Substitutions in a nanobody designed against a MoaD/ThiS family protein

The target is a MoaD/ThiS family protein from Actinomycetota.

Target sequence: MDIPVRLGAGLSRLIGRSQFVVDLPPDATVEDLITFLEDSYPSLASGATRALTVVDGRQVGRTQALSEGEQVSLLLPAAGG

Starting nanobody binder, numbered sequentially along the chain: QVQLQESGGGLVQTGGSLRLSCKASGRTFSITLMAWSRQAPGKQREFVASIFLYSGRTYYSGSVKGRFTVSRDNAKETVYLQMNDLKPEDSAVYYCAAASPTFSVSKLEEYDYWGRGTQVTVSS

Modelled complex:
């Protein structure tokens, strides 16, 4: 399934991209998405583990299941936060 | 600058097993994901399985899940595809592929390096 992802500025600077689509298995969770990104881009690992995950305007936990086409934003809890 | 060499293909009976190997050489430090794909005569190349080299996380197509297992031996810079319970529809040329950072494990256009392929033929 295709999961559109947006990275907040702190994370997007690490890989030079702020939007992309990740292809995940149909039972994938937020944790699976984060693990995939850390596997693909090790530079995200220090930030992705601290990121807030937002789906449909609501912060969700790492066990939240994802659905086809749900946009996921990963945001650093930056200073002022 | 990465070369991939498949081996282990051959003729096997329905229900049999076969283990493919893919040895990576060159500047292998830069790759993070390796995969197997296959192409049967008259069909498009399709994703089979993949493995992230450092975490060992694996992904499978629905058609092979439960029958095939992908694994890695870091010391040998080799990935394997253990194929069990083989069926005639598994007959194809199997290709090894490798990628730098990617956003998909199954989109074959995301893979930067490809091997020459090894033929697998499953007889009735």
């Amino acid at each position: 399934m295709d999961i559109p992802v947006r990275l907040g500025a702190g994370l997007s600077r690490l890989i030079g991209r702020s939007q992309f689509v990740v292809d995940l298995p149909p039972d994938a969770t937020v944790e699976d998405l984060i693990t995939f990104l850390e596997d693909s881009y090790p530079s995200l690992a220090s930030g992705a583990t601290r990121a807030l995950t937002v789906v449909d305007g609501r912060q969700v936990g790492r066990t939240q299941a994802l659905s086809e086409g749900e946009q996921v934003s990963l945001l650093l809890p930056a200073a002022g936060g | 600058q990465v070369q991939l060499q498949e081996s282990g293909g051959g003729l096997v009976q329905t229900g049999g097993s076969l283990r493919l190997s893919c040895k990576a050489s060159g500047r292998t430090f830069s790759i993070t994901l390796m995969a197997w794909s296959r192409q049967a005569p008259g069909k498009q190349r399709e994703f089979v399985a993949s493995i992230f080299l450092y975490s060992g996380r694996t992904y499978y197509s629905g058609s092979v899940k439960g029958r095939f297992t992908v694994s890695r031996d870091n010391a040998k810079e080799t990935v394997y595809l253990q194929m069990n319970d083989l069926k005639p529809e598994d007959s194809a040329v199997y290709y090894c592929a490798a990628a730098s950072p990617t956003f998909s494990v199954s989109k074959l256009e995301e893979y930067d390096y490809w091997g020459r392929g090894t033929q697998v033929t499953v007889s009735s």

Every structure and every effect on binding reported here comes from computation rather than experiment.

With p.Pro101Tyr/p.Phe103Leu, binding is expected to stay level with the running best, here the starting design. Both positions lie in the binder's CDR3 loop. Tyr101 rests against target Tyr41, as the proline does. Leu103 keeps the phenylalanine's contacts with target Arg17, Phe20 and Tyr41 and its backbone hydrogen bond to target Asp23, but loses target Val22. This largely preserved pattern fits the unchanged prediction, and the pair is not carried forward.

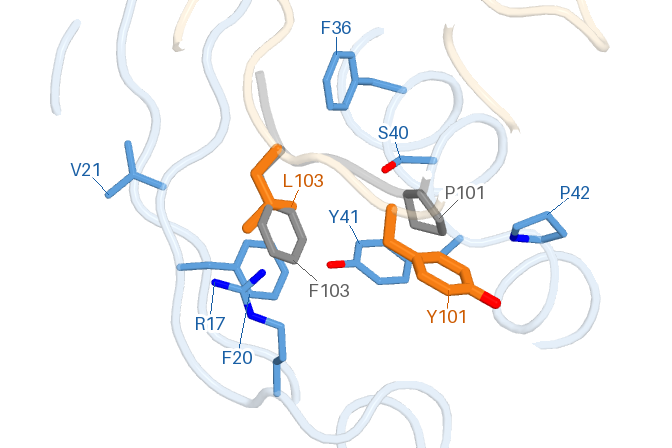
Binder p.Pro101Tyr/p.Phe103Leu near target Arg17, Phe20 and Tyr41, with old side chains in gray, new ones in orange and target residues in blue. Dashes in these pictures mark polar contacts in a single prediction; the text follows the consensus of the predictions, so the two can differ.

Applied to the starting design, p.Arg57Asp/p.Phe103Pro yields a looser predicted binder. Arg57, in CDR2, forms salt bridges with Asp32 and Asp39 on a target helix, and aspartate would bring like charges together there. Proline at 103 lacks both the aromatic ring and a backbone NH for hydrogen bonding. Either change could be responsible, and the mutant cannot be placed reliably on the target.

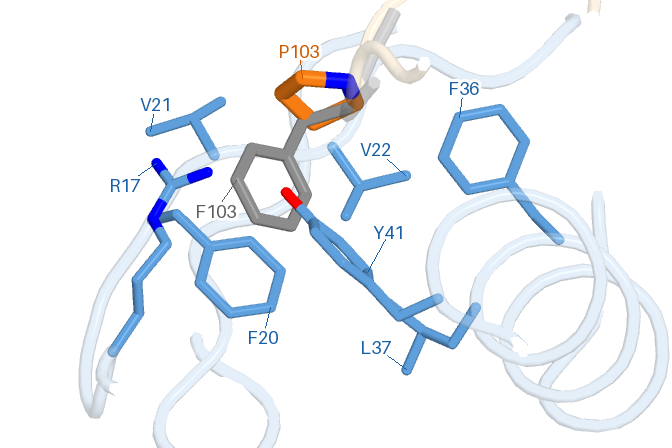
Binder p.Phe103Pro near target Arg17, Phe20, Val22 and Tyr41.

In the model, p.Phe52Lys renders the binder less sticky toward the target. The original CDR2 phenylalanine lies against target Phe36 and Asp39, while the lysine mutant has no dependable binding geometry. Although lysine could in principle pair with Asp39, the result suggests that a broad nonpolar ring is worth more here than a positive charge.

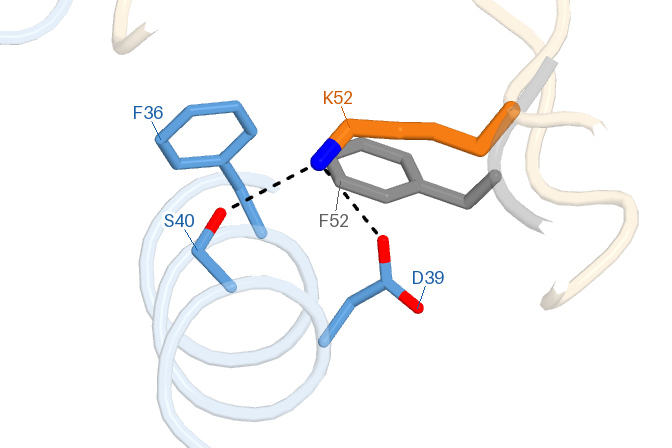
Binder p.Phe52Lys near target Phe36, Asp39 and Ser40.

Once p.Phe52Glu/p.Thr102Arg is introduced, binding is expected to decrease relative to the running best. Glutamate would replace the ring beside target Phe36 with a negative charge close to target Asp39. In CDR3, Thr102 makes a backbone hydrogen bond to target Ser40, and the much longer arginine may be hard to accommodate. The mutant's position is uncertain, and the two effects cannot be separated.

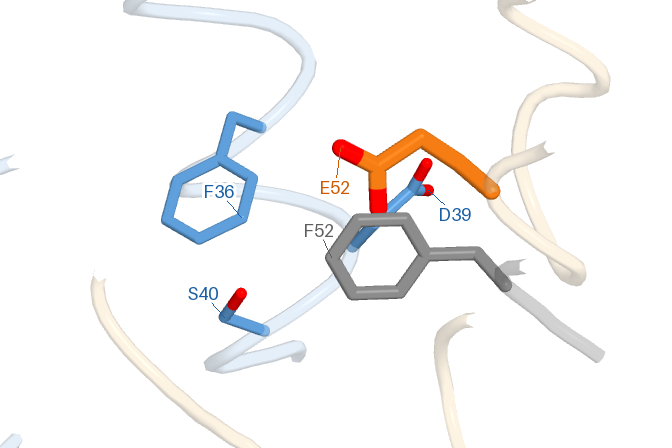
Binder p.Phe52Glu near target Phe36, Asp39 and Ser40.

On its own, p.Phe52Asn yields a looser predicted binder of the target, with no trustworthy new contacts. Asparagine is neutral, so unwanted charge cannot account for every loss at this position. Removal of the ring that covers target Phe36 is the more likely common cause.

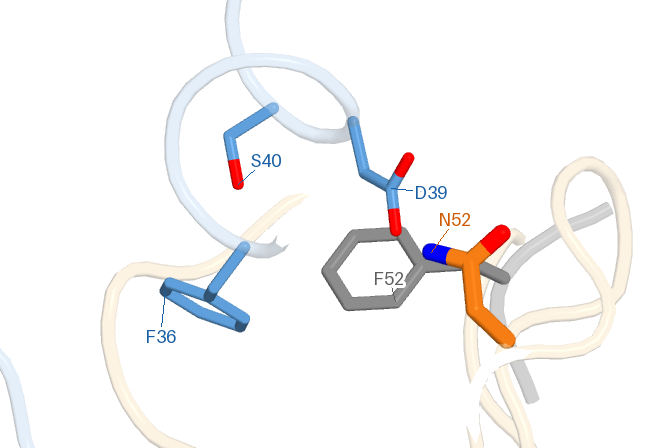
Binder p.Phe52Asn near target Phe36, Asp39 and Ser40.

The pair p.Arg57Thr/p.Ser106Gly is computed to make the binder less sticky. Threonine is too short and lacks the charge to reproduce the arginine's salt bridges to target Asp32 and Asp39. Glycine removes the CDR3 hydroxyl of Ser106, a residue that hydrogen bonds to target Asp23. Polar contacts are thus at stake in both loops, and no clear docking arrangement emerges.

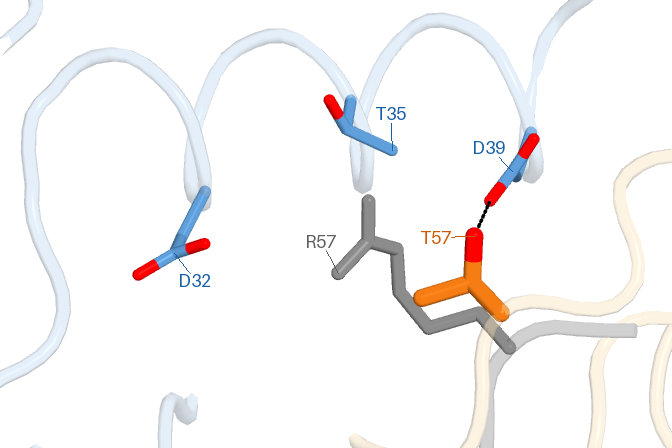
Binder p.Arg57Thr near target Asp32, Thr35 and Asp39.

With p.Phe103Tyr/p.Ser104Asp, binding is expected to fall below that of the running best. Tyrosine adds a hydroxyl to a ring that sits against the nonpolar Phe20 and Val22 of a target strand. Ser104 hydrogen bonds to target Asp23, which an aspartate would tend to repel. Both are plausible costs, but the mutant's placement is too doubtful to distinguish them.

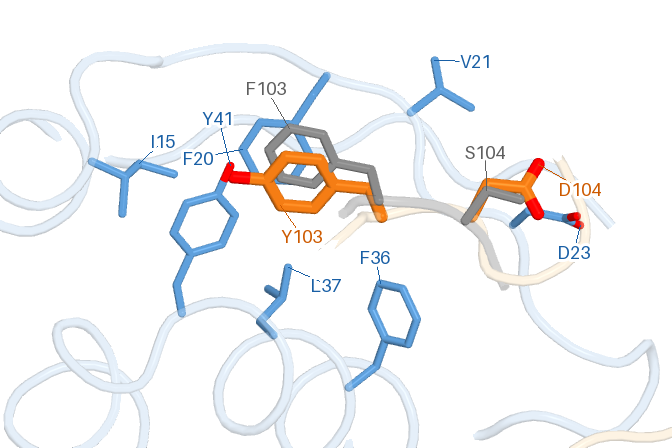
Binder p.Phe103Tyr/p.Ser104Asp, laid onto the earlier design's pose, near target Phe20, Asp23 and Tyr41.

Applied together, p.Phe52Ile/p.Arg57Asn yields a looser predicted binder. Isoleucine stays hydrophobic but offers no flat face to target Phe36, and asparagine cannot form salt bridges with target Asp32 and Asp39. With both changed and no reliable model of the complex, it remains open whether an aliphatic residue alone could serve at 52.

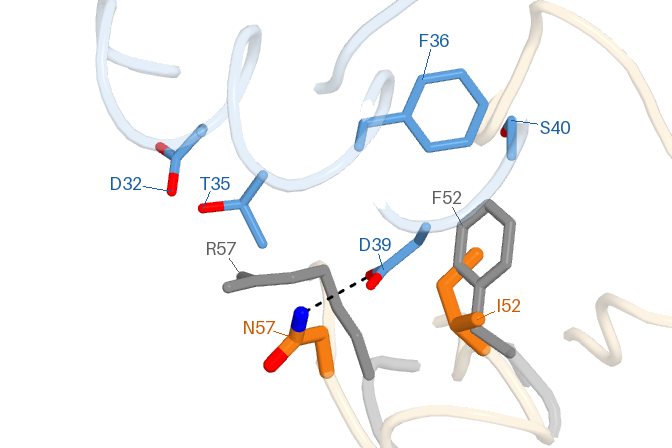
Binder p.Phe52Ile/p.Arg57Asn near target Asp32, Phe36 and Asp39.

In the calculation, p.Phe52Tyr/p.Phe103Leu leaves the binder less sticky toward the target, and its orientation is unresolved. Leu103 is tolerated in the earlier mutant with Tyr101, so suspicion falls on Tyr52, whose hydroxyl may fit poorly by target Phe36 and Asp39. This is an inference, since Tyr52 is not tested alone.

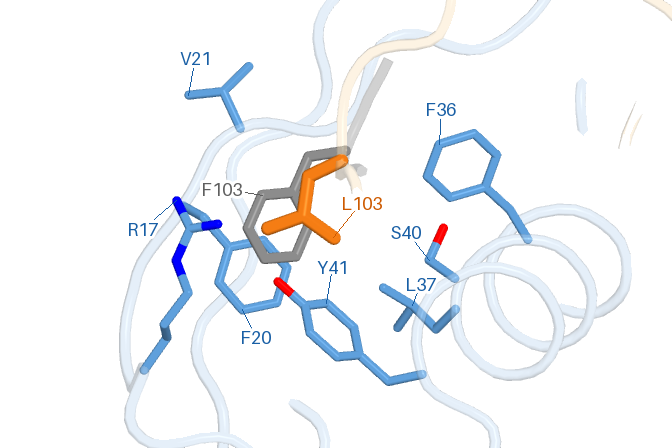
Binder p.Phe103Leu near target Arg17, Phe20 and Tyr41.

After p.Leu33Ile, binding is expected to remain about level with the running best. Neither side chain at this CDR1 position touches the target consistently, so exchanging similar hydrophobic residues has little to act on. The substitution is not retained.

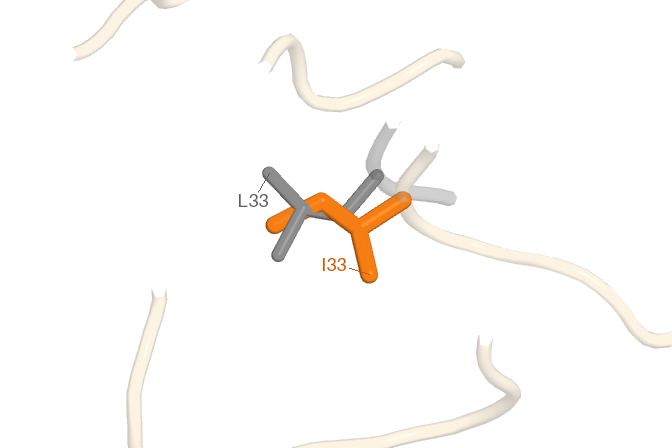
Binder p.Leu33Ile, with no target residue close enough to be drawn.

The single substitution p.Tyr59Phe yields a looser predicted binder. Tyr59, in CDR2, lies against Pro25 in a target loop, and the mutant cannot be docked with confidence. Only the hydroxyl is removed, which implies that it matters, although the original contacts do not show why.

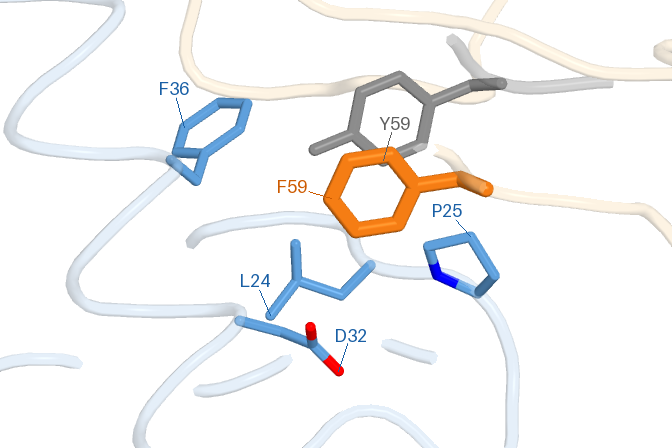
Binder p.Tyr59Phe near target Leu24, Pro25, Asp32 and Phe36.

As modelled, p.Thr32Gly/p.Thr102Ser makes the binder less sticky. Binder Thr32, in CDR1, only grazes target Asp39, and glycine may make that loop more flexible. Serine at 102 could still form the backbone bond to target Ser40 but has one less methyl group for packing. The mutant's contacts are undetermined, so neither explanation can be singled out.

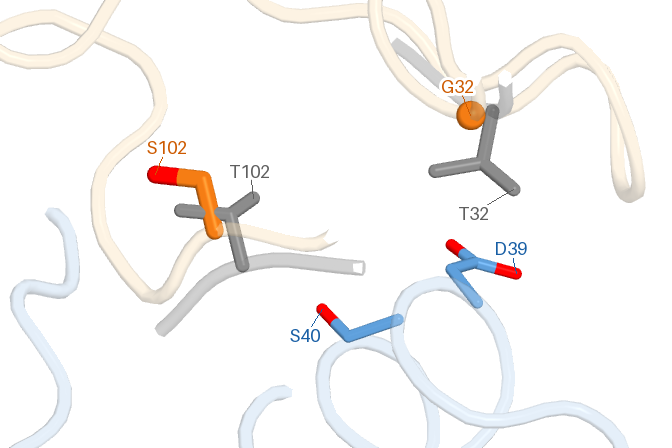
Binder p.Thr32Gly/p.Thr102Ser near target Asp39 and Ser40.

With p.Phe52Lys/p.Ser55Tyr, binding is expected to decrease relative to the running best. Lys52 is already unfavorable alone, and tyrosine puts a bulky ring where the small CDR2 residue Ser55 hydrogen bonds to target Asp39. No credible arrangement is found. Tyr55 does not compensate for the lysine, but its own effect is unknown.

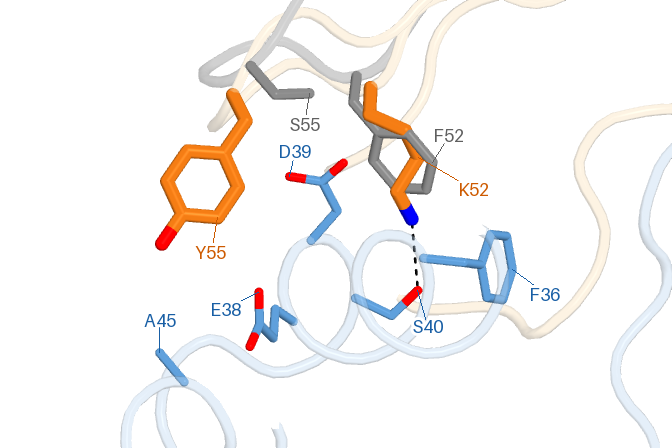
Binder p.Phe52Lys/p.Ser55Tyr near target Phe36, Glu38, Asp39 and Ser40.

Applied to the starting design, p.Tyr54Arg/p.Phe103Leu yields a tighter predicted binder. Tyr54, in CDR2, has no stable contact with the target, whereas Arg54 forms a salt bridge with target Asp39. Leu103 keeps target Phe20 and Val22 and the backbone bond to Asp23, but no longer reaches target Arg17 or Tyr41. Binder Ser106 also loses its hydrogen bond to target Asp23. The new charge pair suits this acidic helix, though the gain cannot be assigned to either substitution alone. Both are carried forward as the running best.

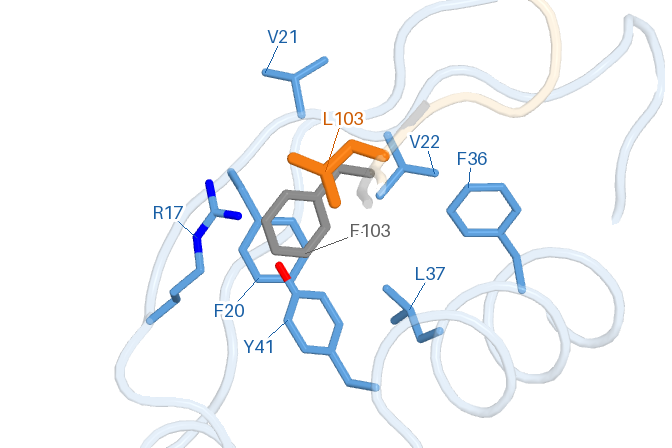
Binder p.Phe103Leu near target Arg17, Phe20, Val22 and Tyr41.

On this background, p.Phe52Arg/p.Leu103Phe is predicted to render the binder far less sticky. Arginine removes the ring against target Phe36 and adds positive charge near binder Arg54 and Arg57, while phenylalanine restores the bulkier residue by target Phe20 and Val22. The complex is poorly defined. The loss agrees with the other mutants at 52, but the reversion at 103 may also contribute.

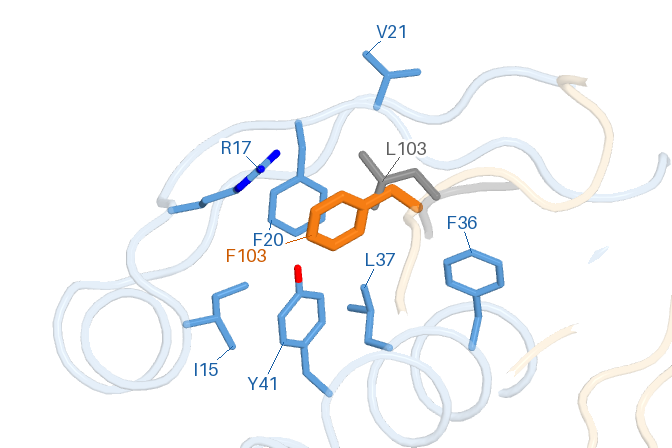
Binder p.Leu103Phe near target Arg17, Phe20 and Tyr41.

Once p.Thr102Val is added, binding is expected to increase greatly relative to the running best. Valine has nearly the shape of threonine, with a methyl replacing the hydroxyl, and keeps the backbone hydrogen bond to target Ser40. Elsewhere, binder Thr32 now meets target Pro42 and binder Tyr59 meets target Phe36. A nonpolar side chain may be easier to bury here and may let the surrounding loops settle closer. The gain belongs to this single substitution, which joins Arg54 and Leu103 in the running best.

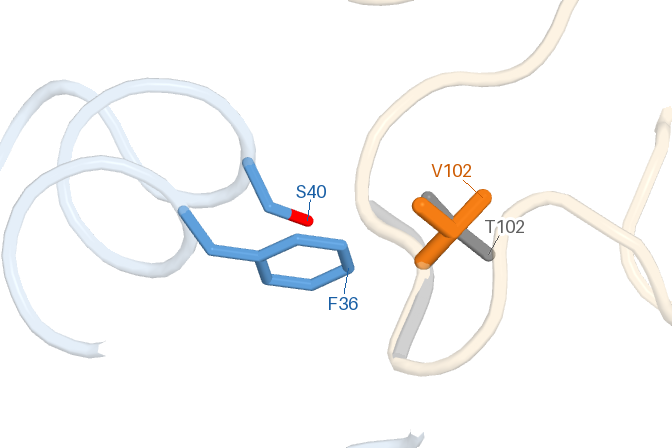
Binder p.Thr102Val near target Phe36 and Ser40.

Made alone, the reversion p.Leu103Phe yields a much looser predicted binder. Phenylalanine keeps the leucine's contacts with target Phe20, Val22 and Asp23 and regains target Arg17 and Tyr41, yet binder Tyr59 loses touch with target Phe36. The larger ring may prevent close seating elsewhere, so a wider local footprint need not help. Leucine is clearly preferred alongside Arg54 and Val102, although it shows no evident advantage in the earlier mutants that lack them.

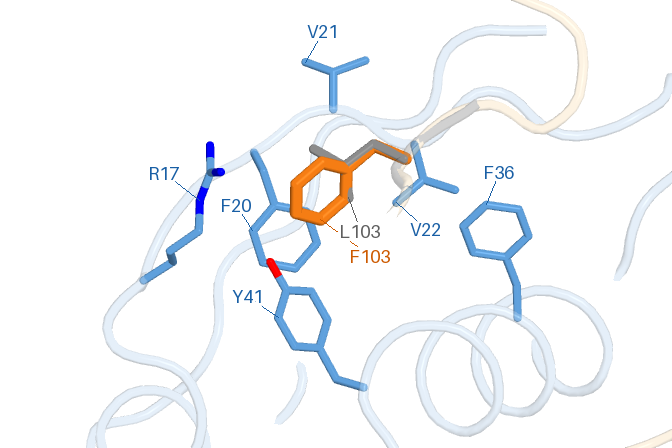
Binder p.Leu103Phe near target Arg17, Phe20, Val22 and Tyr41.

In the model, p.Val102Phe/p.Ser104Asn makes the binder far less sticky, leaving its placement uncertain. Phenylalanine is nonpolar like valine but may be too large for the space by target Ser40. Asparagine lengthens the side chain at 104, where serine both hydrogen bonds to and nestles against target Asp23. Crowding at either site could explain the loss.

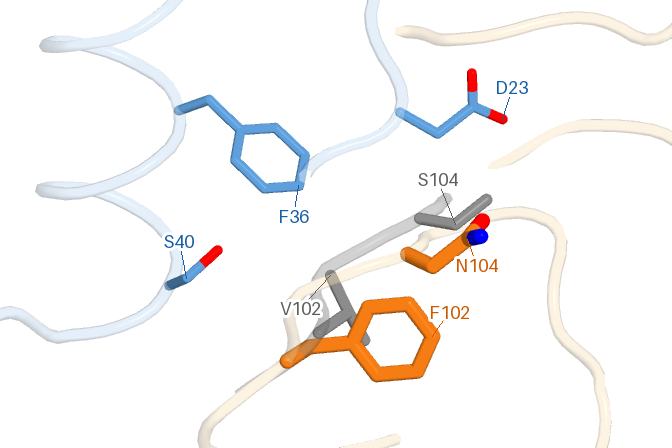
Binder p.Val102Phe/p.Ser104Asn near target Asp23, Phe36 and Ser40.

With p.Arg57Lys/p.Ser100Thr, binding is expected to decrease relative to the running best. At this stage Arg57 forms a salt bridge with target Asp32 and lies against target Thr35, whereas Lys57 keeps neither contact and only brushes target Asp39. In CDR3, Thr100 loses the serine's marginal contact with target Ser40. Binder Ser55 gains a backbone hydrogen bond to target Asp39, but binder Tyr59 parts from target Phe36. The contacts suggest that charge alone does not replace the reach and flat guanidinium group of arginine, although Thr100 may share the cost.

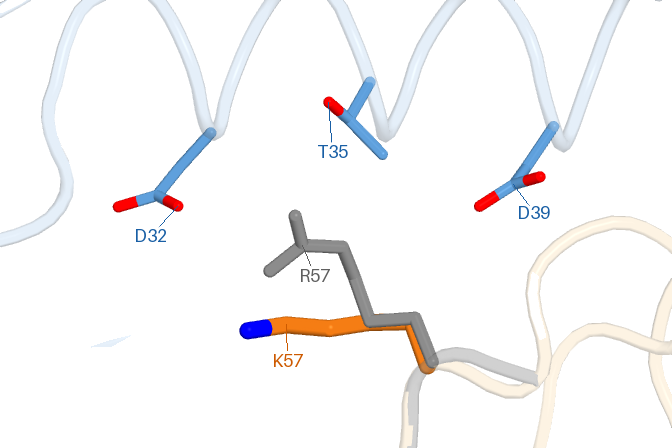
Binder p.Arg57Lys near target Asp32, Thr35 and Asp39.

The best design overall carries p.Tyr54Arg/p.Thr102Val/p.Phe103Leu. It is predicted to bind far better than the starting design, with moderate confidence in the modelled interface.

Final binder sequence: QVQLQESGGGLVQTGGSLRLSCKASGRTFSITLMAWSRQAPGKQREFVASIFLRSGRTYYSGSVKGRFTVSRDNAKETVYLQMNDLKPEDSAVYYCAAASPVLSVSKLEEYDYWGRGTQVTVSS

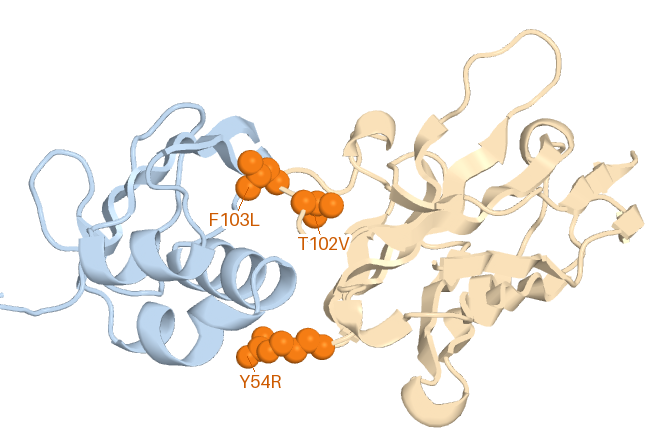
The whole final complex, with the target in pale blue, the binder in pale orange and the side chains that differ from the start as orange spheres.

Against this target, the predictions favor a binder whose CDR2 covers the helix bearing Phe36 and pairs with its acidic residues. Binder Phe52 supplies the nonpolar ring, and every mutant that replaces it fares worse. Tyr59 spans target Pro25 and Phe36 and is preferred with its hydroxyl intact. Arg57 pairs with target Asp32, while Arg54 and Ser55 engage target Asp39, although none of these three binder positions is varied alone.

In CDR3, the predictions favor modest nonpolar side chains: valine at 102, by target Ser40, and with it leucine at 103, against target Phe20 and Val22. The backbone at 103 and the small hydroxyl of Ser104 hold target Asp23, while binder Pro101 and Val105 cover target Tyr41 and Phe36. The clearest changes to avoid are polar or charged residues at 52, phenylalanine at 59, and a return to threonine at 102 or phenylalanine at 103. Paired substitutions also argue, less firmly, against losing Arg57, adding bulk at 102 or 104, placing proline at 103, and setting acidic side chains opposite the target's aspartates.